Target, the CcgAII protein from Betaproteobacteria (possibly one domain of it): MNVEHEGFQESRWGDMCVSMAAEATRRCAQSYDLYVQMFSELVDLKVGGLPADIRARAIARAERWDYLSAEGRAKVQQELADGGYCSHGLDRACCPVGCGDQ
Starting design, a nanobody numbered straight along the chain: QVQLQESGGGLVQPGGSLRLSCAASGRTFNLGVMGWFRQAPGKGREFVASIGAYSGYTDYTDSVKGRFTISRDNAKNTMYLQMNNLKPEDTATYYCARGSFPPEEITEEDVDHWGQGTQVTVSS

This is the structural model for those sequences.
């Protein structure tokens, strides 16, 4: 379901965010940082064609599910690399999906 | 394995302030959604406040809005609850809590790690 011009409905967008968060949770292999990346990418796809004011409203609502902009996600990945963590935000030796093998 | 340790509780007069801290340790860069719950004698554990890991989104139960402020310092793996204008009904054991993923609304069922609790008593 896409968010429409002039017809932006907070309730429908909230339901979509719940669905996108559930999908990201199923796919993130219990990595919170991968969850944030996947959820935020799903949001970006849904809002990418919206007028700026409607897109801003949709993104502000999505922050309830810890949305992070593409720029913010890139900064987090740099901080992870600088700190010796895997891209999933875990100590490489303790990553439940074996990120130490990547 | 995440370990949570609260501190900062105590006895305070009505109208006073306390700052609770929750220090976390573990092998993860980011602890996910964190929050505070409290339990008064004879009552169930109730939600107080929560904070997202990156967006800065916060949520509060109605009875503490405008008086309590949740914050976090991810570099220190520490979460805080600044409690101002404390009232006798705020008397409770306060628990630090961690959830793995943000729900639309956080509940006890969303919590996967609890601290041991710190007592806050508001009395003359």
């Amino acid at each position: 379901m896409n968010v429409e011009h002039e017809g932006f409905q907070e309730s429908r967008w909230g339901d979509m965010c719940v669905s996108m968060a559930a999908e990201a949770t199923r796919r993130c292999a219990q990595s919170y940082d991968l969850y944030v990346q996947m959820f935020s990418e799903l949001v970006d796809l849904k809002v990418g064609g919206l007028p700026a004011d409607i897109r801003a409203r949709a993104i502000a609502r999505a922050e309830r599910w810890d949305y992070l902009s593409a720029e913010g996600r890139a900064k987090v990945q740099q901080e992870l690399a600088d700190g010796g963590y895997c891209s999933h935000g875990l100590d490489r030796a303790c990553c439940p999906v074996g990120c130490g093998d990547q | 394995q995440v370990q949570l340790q609260e501190s900062g509780g105590g006895l305070v007069q009505p109208g006073g302030s306390l700052r609770l801290s929750c220090a976390a340790s573990g092998r993860t860069f980011n602890l996910g959604v964190m929050g505070w719950f409290r339990q008064a004698p004879g009552k169930g554990r109730e939600f107080v406040a929560s904070i997202g890991a990156y967006s800065g989104y916060t949520d509060y139960t109605d009875s503490v809005k405008g008086r309590f402020t949740i914050s976090r310092d991810n570099a220190k793996n520490t979460m805080y609850l600044q409690m101002n204008n404390l009232k006798p009904e705020d008397t409770a054991t306060y628990y630090c809590a961690r959830g793995s993923f943000p729900p639309e609304e956080i509940t006890e069922e969303d919590v996967d790690h609890w601290g041991q609790g710190t007592q806050v008593t508001v009395s003359s």
Every structure and every effect on binding below is computed from models, and none of it has been tested in the lab.

Against the target, the A53N + Y57L mutant is predicted to perform far worse than the reference, which here is the starting design and later means the best design so far. Both residues sit in CDR2. In the reference, A53 rests against the target's Y32 and its backbone hydrogen-bonds to D66, while Y57 lies over E63 and R64. The mutant gives no reliable pose, so there are no new contacts to compare. One plausible factor is that leucine lacks tyrosine's ring and hydroxyl beside two charged residues, but the swaps came together and neither can be blamed alone. The reference stays.

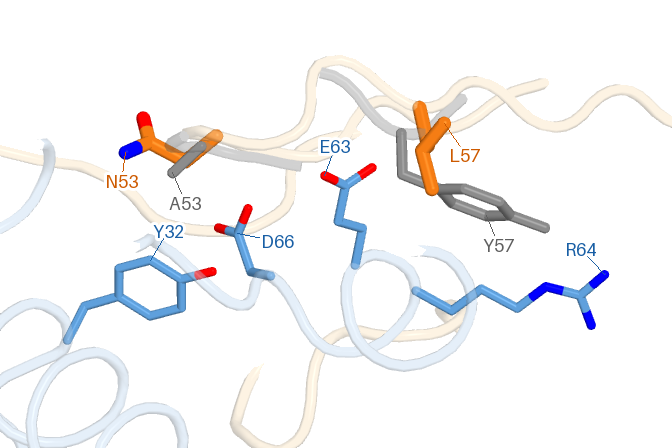
Close-up of A53N + Y57L near target residues Y32, E63, R64 and D66, with the old side chains gray, the new ones orange and the target's residues blue. Throughout, dashed lines are the polar contacts of just the one model drawn; the text counts only contacts that most of the models share.

For the F29W mutant, predicted affinity stays about level with the reference. F29, in CDR1, touches the target's L80, Y85 and G89 and shares a backbone-to-backbone hydrogen bond with G89. W29 keeps that bond and its contacts with L80 and Y85, trading the G89 packing for E79. One large aromatic replaces another, which probably explains the small effect. The swap isn't carried forward.

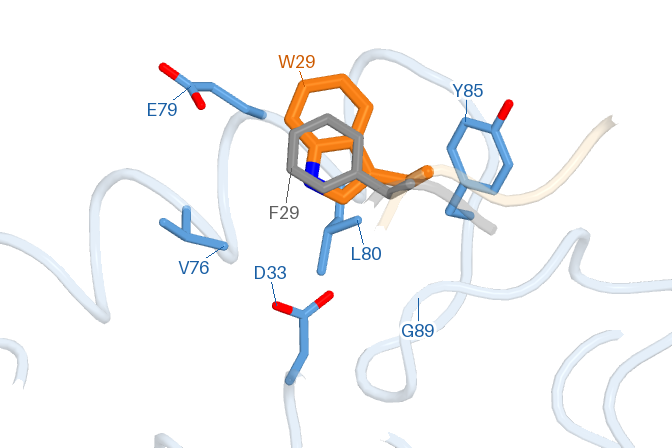
Close-up of F29W with target residues D33, V76, E79, L80, Y85 and G89.

Next comes the A53M mutant, whose predicted binding is on par with that of the reference. M53 does what A53 did: it lies against the target's Y32, and its backbone keeps the hydrogen bond to D66. The longer nonpolar side chain finds no new partner, which fits the flat result. The reference keeps its alanine.

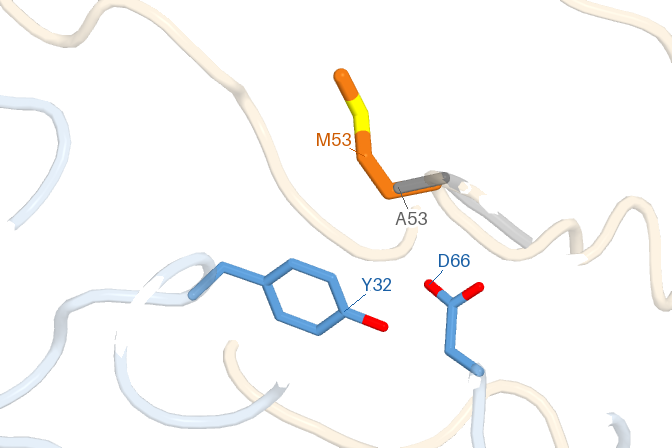
Close-up of A53M with target residues Y32 and D66.

The predicted effect of A53R + P103V + E108A is favorable, so this mutant becomes the reference. R53 keeps both of A53's contacts, with Y32 and D66. In CDR3, V103 only grazes the target's W65, as P103 did, and position 108 has no lasting contact before or after. CDR1 shifts more: N30 now hydrogen-bonds to the backbones of Q30 and Y32, and F29 leaves L80 for L90, while R27 loses C94 and T28 loses its bond to the G89 backbone. Arginine's positive charge may suit the neighborhood of acidic D33 and D66, but no mutant here separates the three swaps.

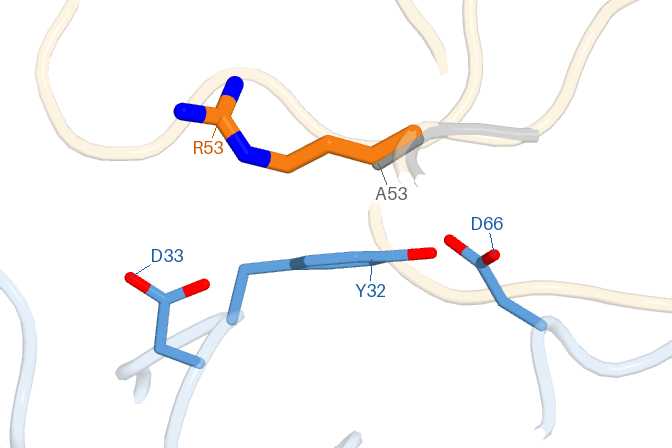
Close-up of A53R with target residues Y32, D33 and D66.

If D59E were made, binding would probably be left about where it was. D59, late in CDR2, has only a marginal contact with the target's R64. E59 forms a salt bridge with it, and E104 in CDR3 picks up packing against V18. That looks like a gain on paper, yet the prediction doesn't move. Pulling two charges out of water has a cost, which may cancel the benefit. D59 stays.

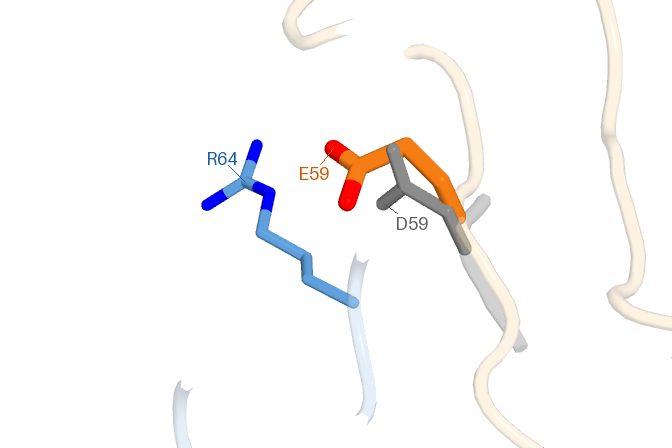
Close-up of D59E with target residue R64.

With R53A + Y57W + F101N, the modeled complex weakens. A53 makes the same contacts as R53. W57 still covers E63 and R64 but drops the hydrogen bond that Y57 makes to R64 in the current reference. The largest visible loss is in CDR3: F101 sits among T25, C28, Q30, Y32 and Y35, and N101 keeps only a glancing touch on T25. A small polar side chain is likely a poor filler for that spot. N30's two hydrogen bonds go as well. Since three swaps came at once, the blame can't be divided, and the reference stands.

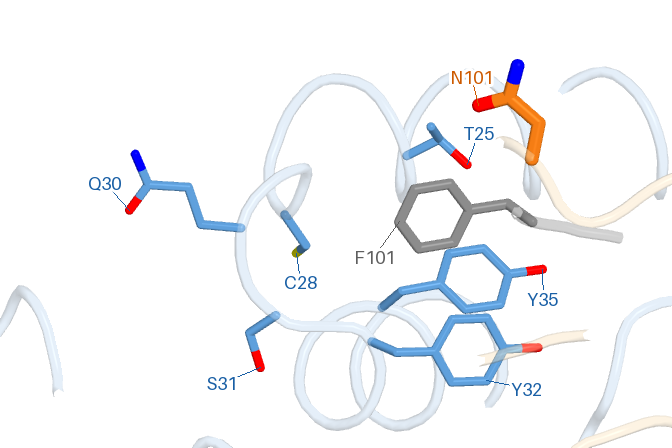
Close-up of F101N with target residues T25, C28, Q30, S31, Y32 and Y35.

Against the target, the P102W mutant is predicted to perform worse than the reference. P102, in CDR3, nestles against Y32, Y35 and W65. W102 keeps Y35 and W65 but loses Y32. E104 gains a salt bridge with R64, which evidently isn't enough to compensate. The likely problem is size, with a bulky indole standing where a compact proline fitted. P102 is retained.

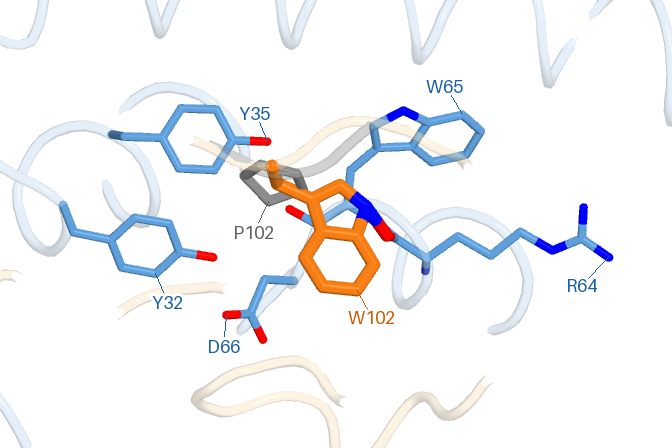
Close-up of P102W with target residues Y32, Y35, R64, W65 and D66.

For the F29E + G99L mutant, predicted affinity rises, and both swaps go into the reference. The contacts don't explain why. F29 was touching only L90 by this stage, and E29 has no lasting contact at all. G99, in CDR3, had none either, and L99 adds none. The cautious reading is that little was lost at position 29; the source of the gain, and which swap supplies it, stays open.

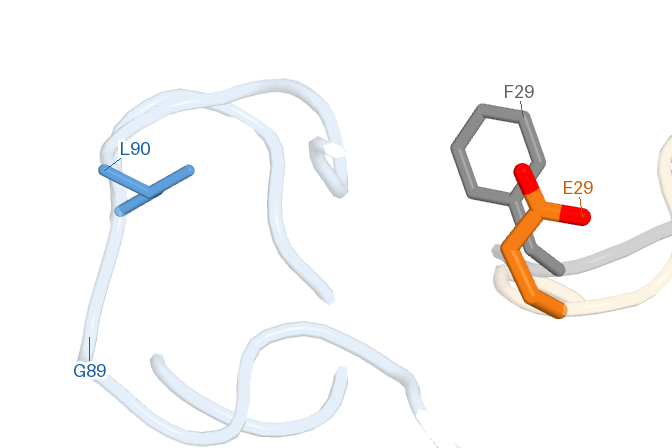
Close-up of F29E with target residues G89 and L90.

Now the S100A + P102R mutant: its predicted binding is far weaker than that of the reference. Position 100 has a slight contact with Y32 either way. R102 holds on to W65 but gives up Y32 and Y35. A charged, flexible side chain is probably a poor replacement for proline among these aromatic rings, although S100A was never tried alone. Neither swap is kept.

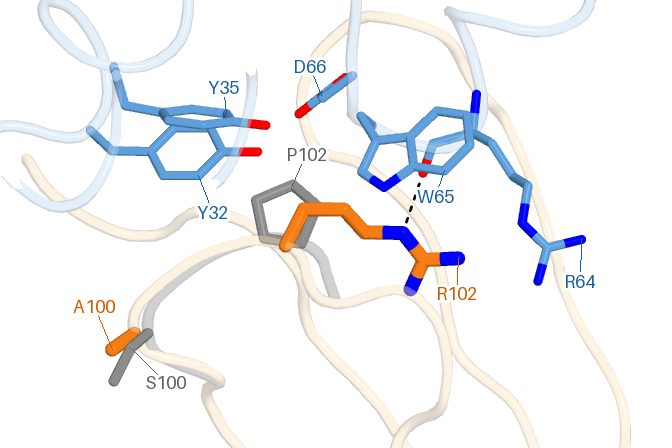
Close-up of S100A + P102R with target residues Y32, Y35, R64, W65 and D66.

The predicted effect of G52D is strongly unfavorable. G52, in CDR2, sits at the edge of the target's D66 with hardly any contact. The mutant yields no trustworthy pose, so its contacts can't be read, but placing a second acid near D66 invites repulsion. This is a single swap, so the predicted loss belongs to it alone. G52 remains.

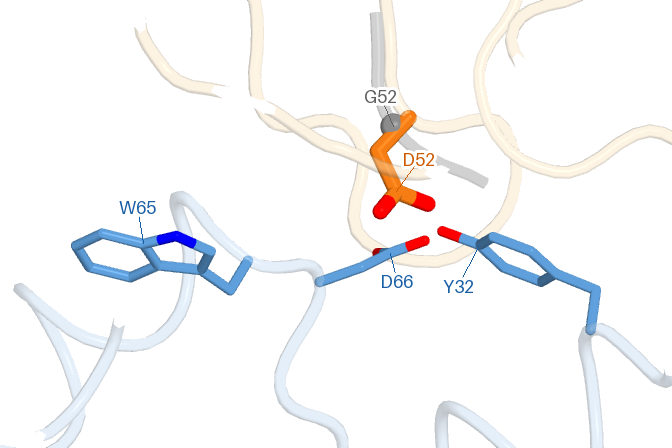
Close-up of G52D, laid onto the earlier design's pose, with target residues Y32, W65 and D66.

If R53K + Y54P were made, binding would probably be badly compromised. K53 keeps the backbone hydrogen bond to D66 but no longer covers Y32. Y54 is a busy CDR2 residue: it hydrogen-bonds to D33, packs against V36, L68 and V76, and bonds to D66 through its backbone. P54 still touches V36 and L68, and now D66, but loses V76 and both hydrogen bonds. Proline has neither an aromatic ring nor a hydroxyl, a likely part of the trouble. The pair isn't separated, and the reference holds.

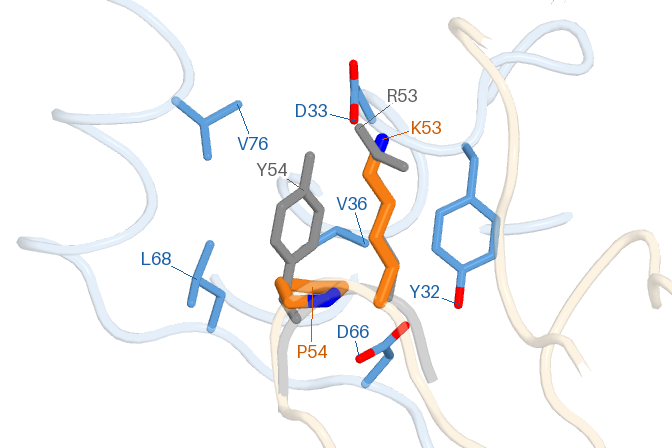
Close-up of R53K + Y54P with target residues Y32, D33, V36, D66, L68 and V76.

With S55M + Y57E + F101L, the modeled complex weakens severely, with no dependable pose to inspect. In the reference, S55 hydrogen-bonds to the E63 backbone and to D66, Y57 covers E63 and R64, and F101 fills its aromatic-lined site. Methionine can't replace serine's hydroxyl, which may be one cause among several. No single swap can be singled out, and none is kept.

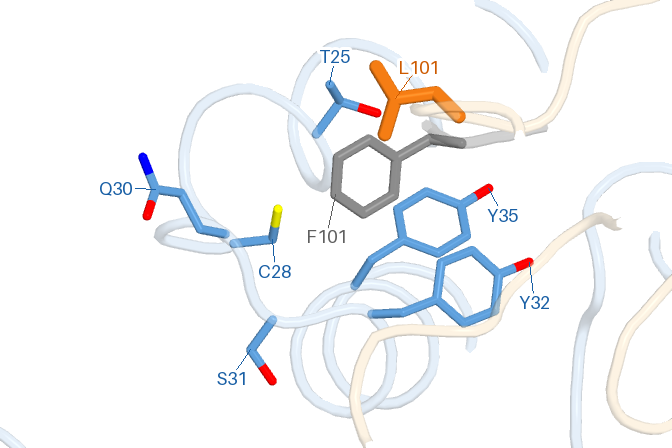
Close-up of F101L with target residues T25, C28, Q30, S31, Y32 and Y35.

Against the target, the R53L + S55N + P102E mutant is predicted to perform far worse than the reference. Again the pose is too uncertain to compare contacts. At stake are R53's cover over Y32, S55's hydrogen bonds around E63 and D66, and P102's packing with Y32, Y35 and W65. Putting a negative charge among those rings is a probable cost, but the three swaps remain tangled. The reference is unchanged.

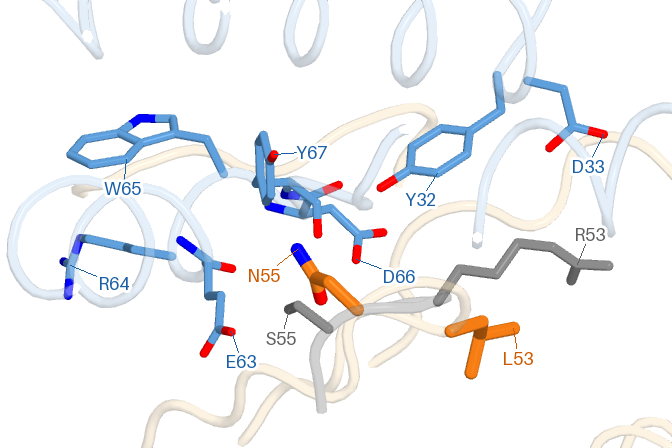
Close-up of R53L + S55N, laid onto the earlier design's pose, with target residues Y32, D33, E63, R64, W65, D66 and Y67.

For the G32L + V33F + F101Y mutant, predicted affinity falls a long way. L32, in CDR1, gains packing on Y32, and F33 keeps the same faint contact V33 had. Y101 retains T25, Y32 and Y35 but loses C28 and Q30, and N30 loses both its hydrogen bonds. Extra bulk in CDR1 may have disturbed N30, though nothing here isolates it. All three swaps are dropped.

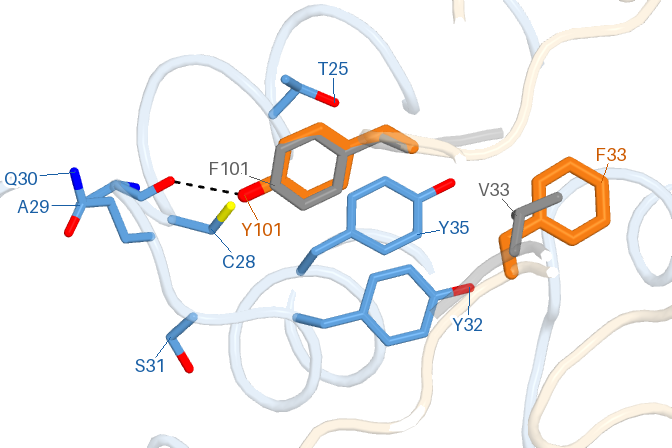
Close-up of V33F + F101Y with target residues T25, C28, A29, Q30, S31, Y32 and Y35.

Then there is the Y54M + S55H mutant, whose predicted binding is weaker than that of the reference. M54 touches Y32, V36, D66 and L68 and keeps the backbone bond to D66, but loses V76 and the hydrogen bond to D33. H55 still sits against E63 and D66 and gains a bond to the Y67 backbone, while S55's bonds to D66 and the E63 backbone vanish. Lost polar contacts are the likeliest reason, shared between the two swaps. Y54 and S55 stay.

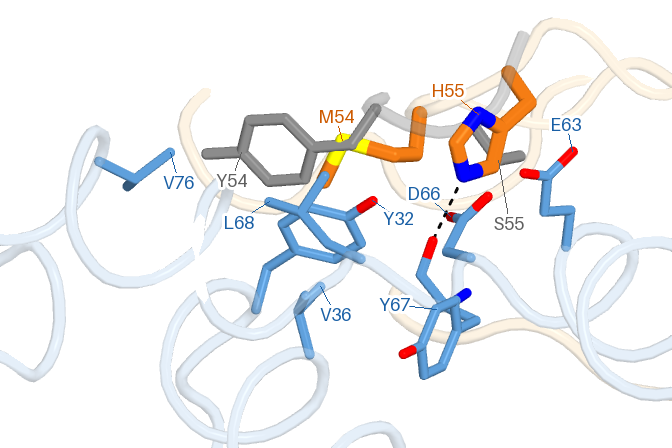
Close-up of Y54M + S55H with target residues Y32, V36, E63, D66, Y67, L68 and V76.

The predicted effect of N30R + Y54G + F101P is strongly unfavorable. G54 keeps only its backbone bond to D66, and P101 has no lasting contact. R30 swaps N30's bonds for one to the A29 backbone plus packing on Q30. R53 gains a salt bridge with D33, but S55 loses its side-chain bonds to D66 and the E63 backbone. Losing two aromatic side chains at once probably matters most, though the swaps aren't separated. The reference stands.

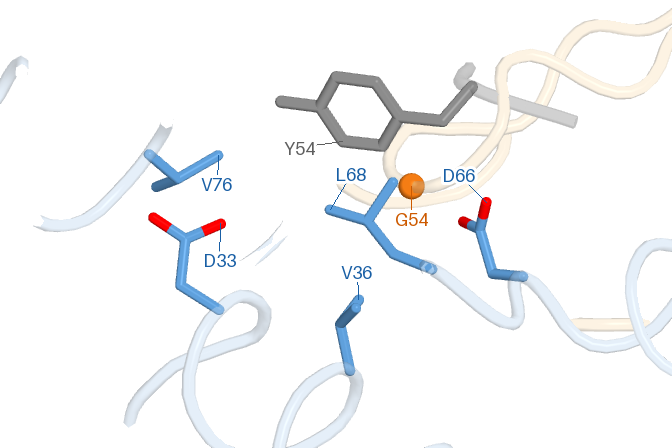
Close-up of Y54G with target residues D33, V36, D66, L68 and V76.

If Y57K were made, binding would probably be compromised. K57 still lies along E63 and R64 but loses the hydrogen bond to R64, while Y54 gains contact with Y32. A positive lysine next to a positive arginine is a likely drawback. This swap was made alone, so the predicted loss is its own. Y57 stays.

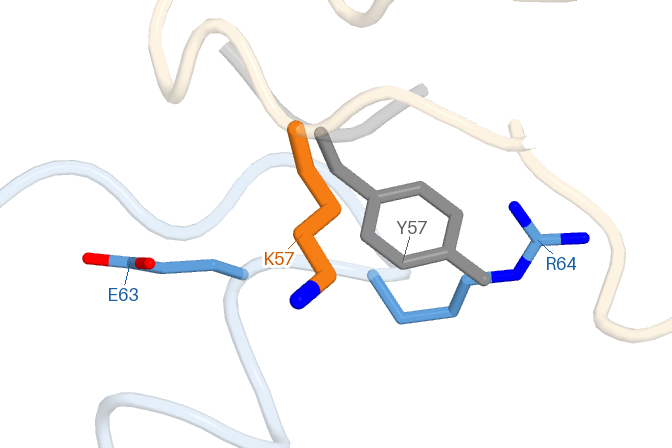
Close-up of Y57K with target residues E63 and R64.

With G52M, the modeled complex strengthens, and the swap joins the reference. Where G52 only skimmed D66, M52 packs against it, and neighboring Y54 adds contacts with Y32 and D66. An uncharged side chain can cover D66 without the repulsion expected from an acid, which fits the opposite result for G52D.

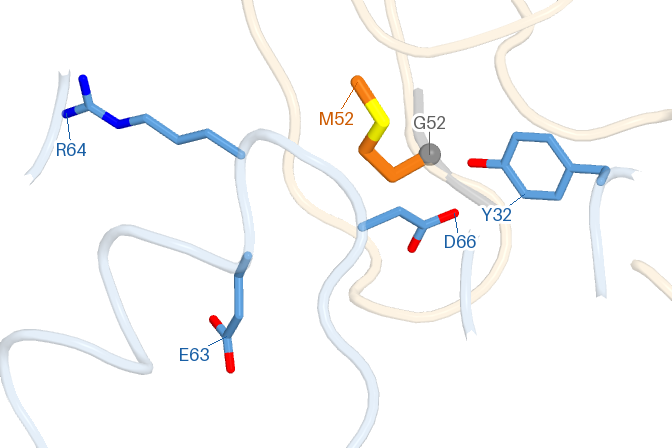
Close-up of G52M with target residues Y32, E63, R64 and D66.

That last mutant is the best overall, predicted to bind far better than the start. It carries F29E, G52M, A53R, G99L, P103V and E108A: QVQLQESGGGLVQPGGSLRLSCAASGRTENLGVMGWFRQAPGKGREFVASIMRYSGYTDYTDSVKGRFTISRDNAKNTMYLQMNNLKPEDTATYYCARLSFPVEEITAEDVDHWGQGTQVTVSS

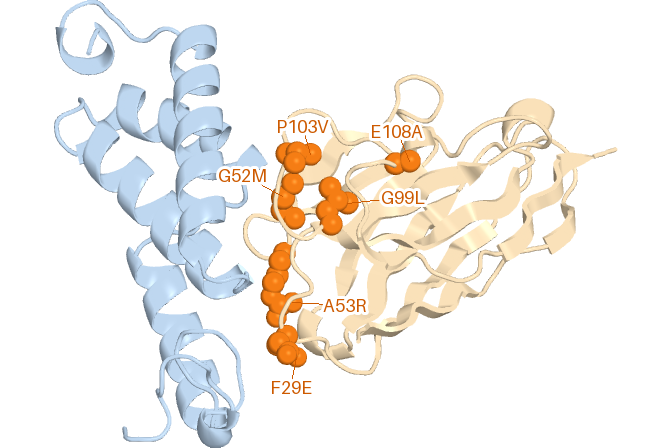
The whole final complex, with the target pale blue, the binder pale orange and the side chains that differ from the start as orange spheres.

So what does this target want? The predictions favor a CDR2 that wraps around D66. Position 52 wants an uncharged side chain with some reach: methionine helps and aspartate hurts, each tested alone. Position 53 tolerates alanine or methionine, and arginine appears in the best design, though its own contribution is unproven. Keep Y54 for its ring and its hydrogen bond to D33, and S55 as a small hydroxyl side chain; every replacement lost, but always in company. Keep Y57 over E63 and R64. Lysine there loses on its own, and the other replacements lost in combinations.

In CDR3, F101 should stay a phenylalanine among T25, C28, Y32 and Y35, with the caveat that its replacements were never tested alone. P102 should stay a compact proline against Y32, Y35 and W65: tryptophan loses alone, and charged residues lost in combinations. Position 29 looks permissive, and a new salt bridge to R64 from position 59 buys nothing. Above all, avoid adding an acid beside D66, and be wary of giving up the aromatic side chains at 54, 57 and 101.